# Tuning a nanobody against the UPF0122 protein IAB00_00875

The target was the UPF0122 protein IAB00_00875 from Bacillota.

Target sequence: MHKPEKLKELGKKLLLFDVYGGLLTEKQQQALALTYNDDYSLGEIAALLHISRQAVFDSIRRSEELLQSYEVKLGLIARNRREQQLIERLKLAEQNADWLEVAAVRQALSQELYD

Starting nanobody, numbered sequentially along the chain: QVQLVESGGRLVQTGGSLRLSCAASGDTFGIKVMGWFRQAPGKEREFVAAIDWGDGSTYYADSVAGRFTISRDNAKNTVALQMNSLKPEDTAIYYCAALVQLSEDDDKTYWGQGTQVTVSS

All structures and binding outcomes here were computed, and none was checked by experiment.

## CDR1 and CDR3

The first step swapped K to Y at position 32, and predicted binding was stronger. In CDR1, K32 had rested against the target's K3, whereas the tyrosine lay against both K3 and K6. Removing a positive charge beside these lysines probably relieved repulsion. This design became the baseline.

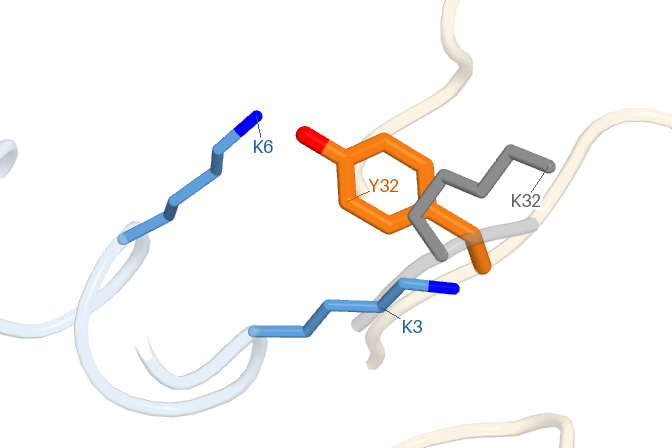
K to Y at position 32 near target K3 and K6, with the old side chain gray, the new one orange and target residues blue. In every panel, a dashed line is a polar contact in that particular model; the text follows the consensus of the predictions, so the two can differ.

The next step made three CDR3 swaps: S to L at position 103, D to P at 107 and T to I at 109. The variant was far less likely to bind, by the model, and was dropped. S103 had hydrogen-bonded to the target's R53, D107 had grazed its K6, and T109 had leaned on its L10. Leucine cannot make that hydrogen bond and proline restricts the backbone, but with no reliable pose for the variant, neither could be singled out.

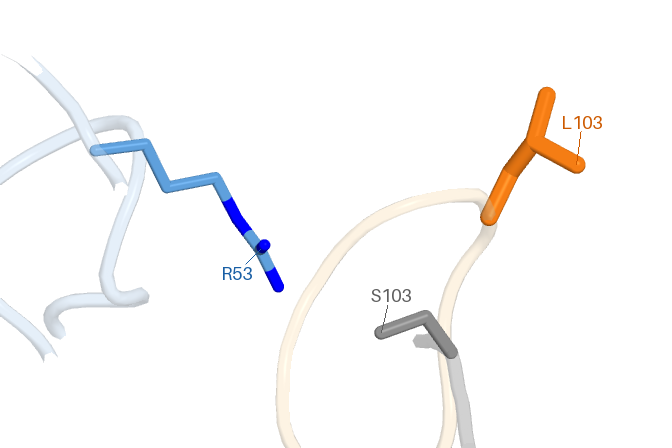
S to L at position 103 near target R53, with the variant overlaid on the earlier pose.

Then came Y to E at position 32, V to Q at 33 and S to D at 103, which together were predicted to bind more tightly. E32 formed a salt bridge with the target's K6. Where V33 had only rested against target K3, P4 and L7, glutamine hydrogen-bonded to the backbone of P4, K6 and L7. In CDR3, D103 turned the hydrogen bond with target R53 into a salt bridge. Each swap made chemical sense, though the credit could not be divided, and all three entered the baseline.

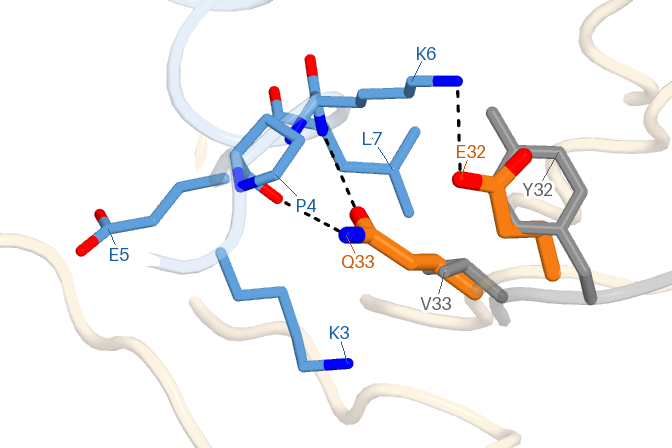
V to Q at position 33 and Y to E at 32, with target residues K3 to L7.

Swapping D to T at position 106 and Y to S at 110 left predicted binding about the same. D106 had hydrogen-bonded to the backbone of target L42 and G43, while threonine only brushed L42 and R53. Position 110 stayed at the fringe of target D39. The binder also lost its salt bridges to target R53 and E44, and a new bond from its W111 to the target's Y36 backbone did not obviously explain the tolerance. The baseline stood.

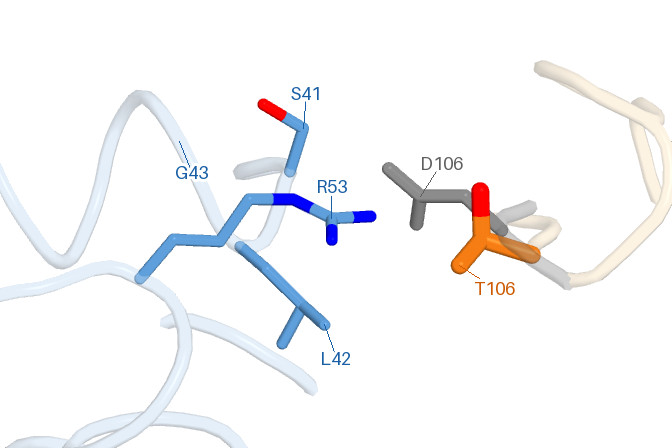
D to T at position 106, with target S41, L42, G43 and R53.

With E to N at position 32, Q to I at 33 and K to T at 108, predicted binding became much weaker. The model could not place this variant with confidence, and it was discarded. Asparagine lacks the charge to pair with target K6, and isoleucine's side chain cannot hydrogen-bond to the neighbouring backbone. Threonine also gave up K108's salt bridge to target E44. Any of these might have contributed.

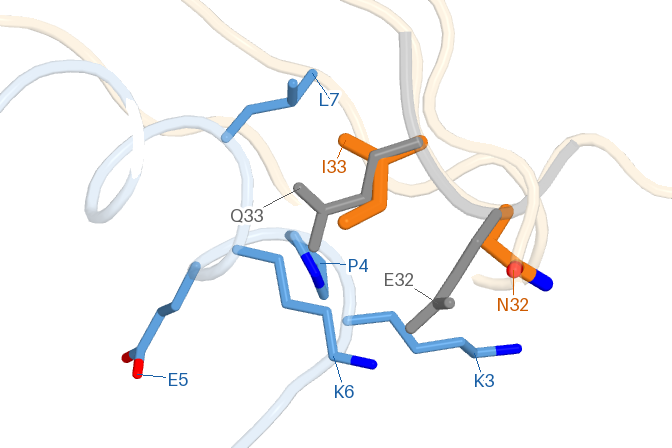
Q to I at position 33 and E to N at 32, with target residues K3 to L7.

A lone swap of T to V at position 109 made no real difference to predicted binding. These similarly shaped CDR3 side chains both sat against the target's L10, suggesting that the threonine hydroxyl added little. The baseline kept T109.

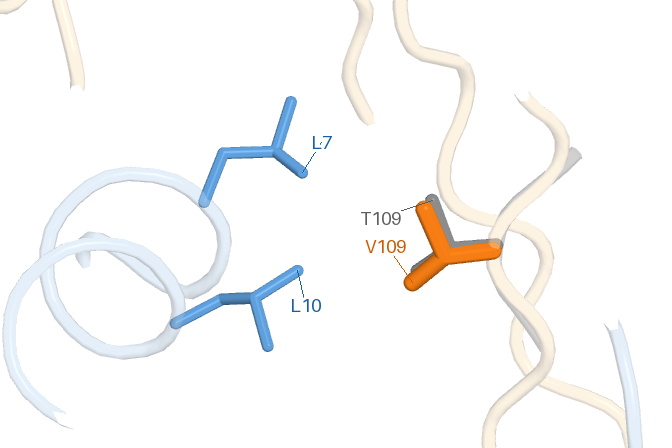
T to V at position 109, with target L7 and L10.

## CDR2 and the target's N-terminal end

The following step combined D to T at position 52, S to G at 57 and D to E at 105. It was predicted to bind more weakly and was not kept. In CDR2, D52 had formed a salt bridge with the target's K3, but threonine merely skimmed K3 and P4. G57 lost serine's faint contact with K3, and the binder's D55 no longer rested on that lysine. In CDR3, position 105 remained peripheral to target L42 and R53. A looser hold on K3 seemed the likeliest cause.

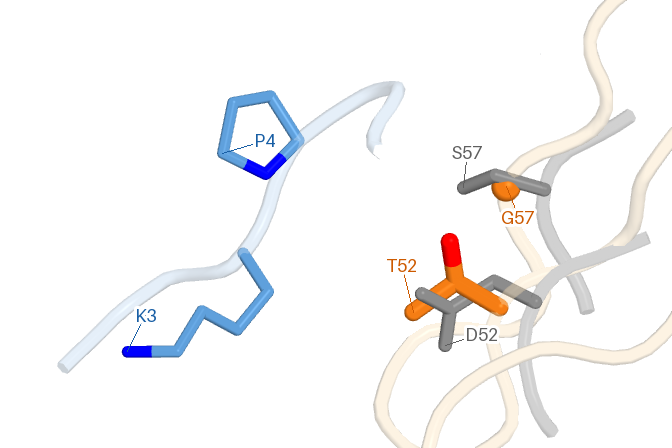
D to T at position 52 and S to G at 57, with target K3 and P4.

Changing only D to F at position 55 made the design much less likely to bind, by the model. D55 had also paired with the target's K3, and the phenylalanine variant found no dependable pose. Lost charge, added bulk or a disturbed CDR2 turn could each account for that. The baseline retained its aspartate.

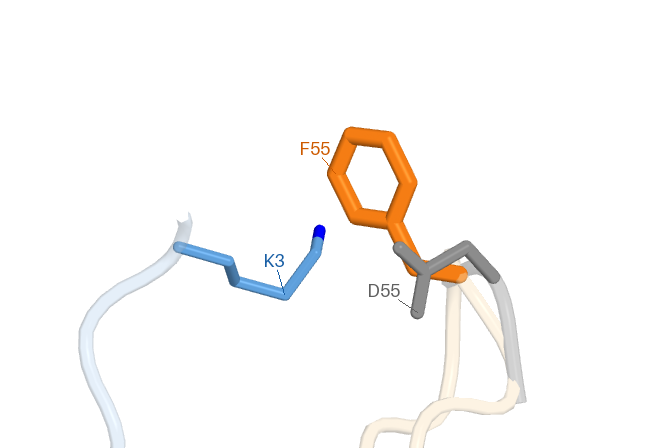
D to F at position 55 near target K3, with the variant superposed on the earlier pose.

## CDR contacts with target L7 and the D39 to S41 loop

After Q to Y at position 33 and K to R at 108, the nanobody was predicted to bind far more weakly. No convincing pose emerged, and both swaps were dropped. Arginine preserved the charge that K108 had offered target E44, though in a larger group. An aromatic ring would struggle to copy Q33's close bonds to the target backbone at P4, K6 and L7. I suspected position 33, but both of its replacements so far had come with a change at 108.

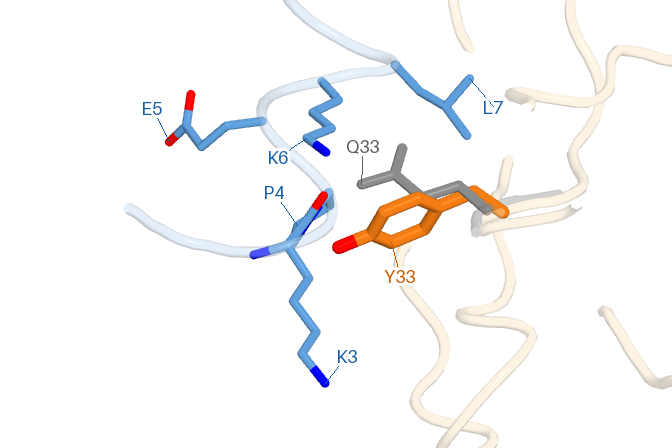
Q to Y at position 33, with target residues K3 to L7.

The swap of D to Q at position 106 left the predicted strength essentially unchanged. Glutamine kept a hydrogen bond to the target's L42 backbone, lost the one to G43 and settled against S41. As with threonine, a neutral polar residue seemed sufficient here. The baseline stayed as it was.

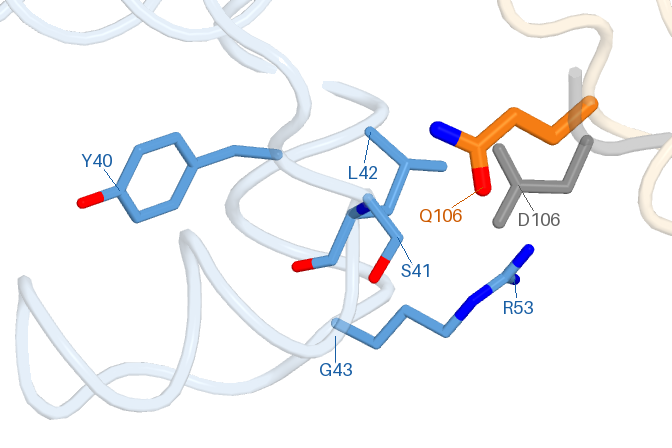
D to Q at position 106, with target Y40, S41, L42, G43 and R53.

Predicted binding also held level with Y to H at position 110. Both rings made only glancing contact with the target's D39, so this CDR3 position apparently carried little weight. Tyrosine remained in the baseline.

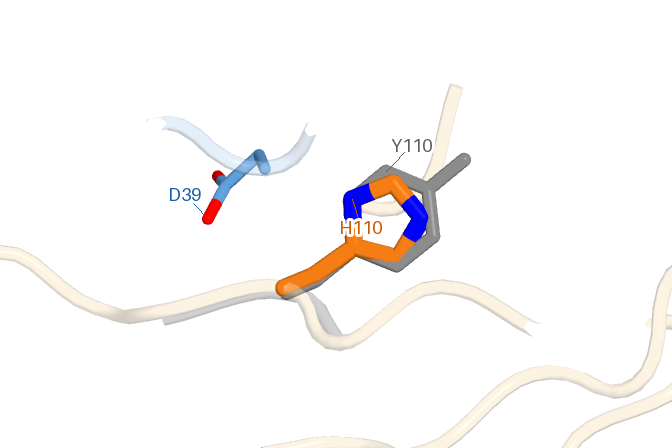
Y to H at position 110 beside target D39.

Next were G to V at position 35, D to N at 52 and A to T at 97, and predicted binding was far weaker. G35 in CDR1 and A97 at the base of CDR3 had both sat just within reach of target L7, where branched side chains may have caused crowding. Asparagine also removed the charge with which D52 had engaged target K3. Without a trustworthy pose these remained guesses, and the variant was set aside.

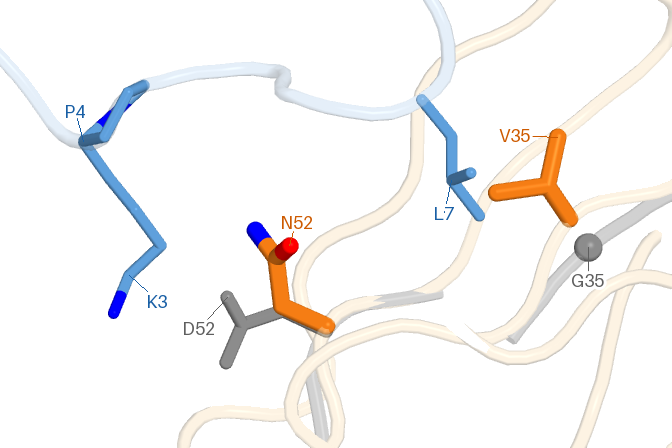
D to N at position 52 and G to V at 35, placed on the earlier pose with target K3, P4 and L7.

With L to V at position 99, the design was about as likely to bind as before, by the model. The shorter CDR3 side chain still lay against target K6 and L7, so either aliphatic residue appeared adequate. The baseline kept leucine.

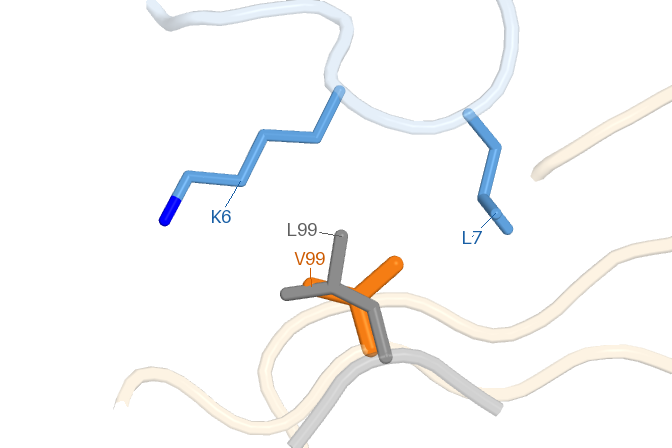
L to V at position 99, with target K6 and L7.

The swap of K to A at position 108 gave a design predicted to bind more tightly. K108 had hydrogen-bonded to the target's D39 backbone and paired with its E44, and alanine surrendered both to rest on S41. Meanwhile the binder's D106 gained a hydrogen bond to target S41, and framework R45 engaged target L14 and N37. Perhaps the short side chain let CDR3 settle better, although the contacts did not fully explain the gain. It did suggest that losing lysine was not itself the trouble in the earlier threonine and arginine variants. A108 joined the baseline.

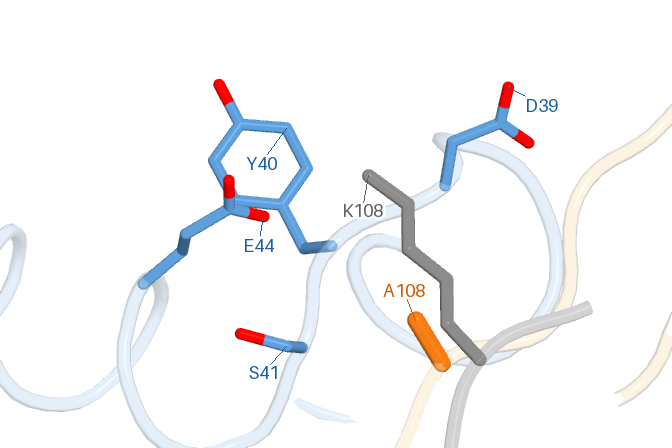
K to A at position 108, with target D39, Y40, S41 and E44.

Pairing M to A at position 34 with D to E at 107 made predicted binding stronger. Position 34 in CDR1 had little contact with target L7 either way. D107 had only brushed target S41 and L42, whereas E107 lay against L42 and formed a backbone-to-backbone hydrogen bond with it, hinting at a better-seated loop. The binder also regained Q33's bond to target P4 and D52's salt bridge to target K3. Neither swap was tested alone, and both were carried forward.

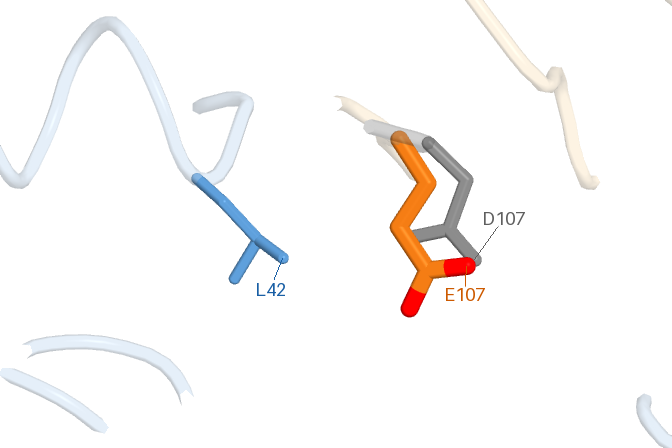
D to E at position 107 beside target L42.

A step with G to S at position 35 and D to V at 103 left the design far less likely to bind, by the model. Serine pressed against target L7 more than glycine had, while the binder's A50 lost contact with that leucine and its D52 lost the salt bridge to target K3. Valine forfeited D103's salt bridge to target R53 and made no lasting contact. Crowding at 35 and lost polarity at 103 both fitted the earlier steps, but could not be separated. Neither swap was kept.

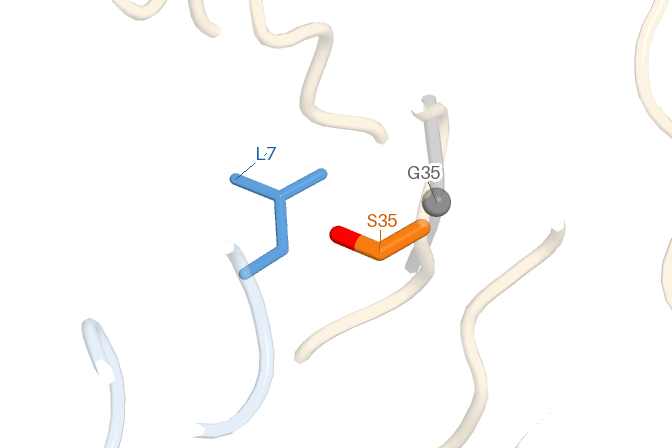
G to S at position 35 beside target L7.

## The whole interface

The best design overall carried E32, Q33, A34, D103, E107 and A108. Its modelled interface was confident, and it was predicted to bind far more tightly than the starting nanobody.

Its sequence: QVQLVESGGRLVQTGGSLRLSCAASGDTFGIEQAGWFRQAPGKEREFVAAIDWGDGSTYYADSVAGRFTISRDNAKNTVALQMNSLKPEDTAIYYCAALVQLDEDDEATYWGQGTQVTVSS

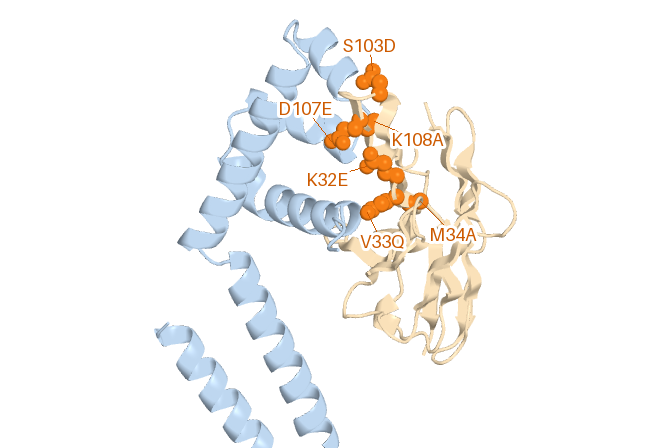
The final complex, with the target pale blue, the binder pale orange and side chains that differ from the start as orange spheres.

The predictions favored a binder that met the target's basic residues with acids: E32 for K6, D52 and D55 for K3, and D103 for R53. They also favored Q33, whose amide reached the target backbone around P4 to L7. Framework F37 and F47, never varied, covered the target's helical face around L7, with F37 extending to L10 and L14.

Along target S41 to G43, the preferred CDR3 had a polar residue at 106, a small one at 108 and glutamate at 107, the last supported only alongside A34. Binder positions 99 and 109 accepted valine, and 110 was permissive.

The clearest things to avoid in the binder were lysine at 32 or 108 and phenylalanine at 55. On evidence from combined swaps only, the predictions also argued against isoleucine or tyrosine at 33, anything larger than glycine at 35, a neutral residue at 52, a hydrophobic one at 103 and proline at 107.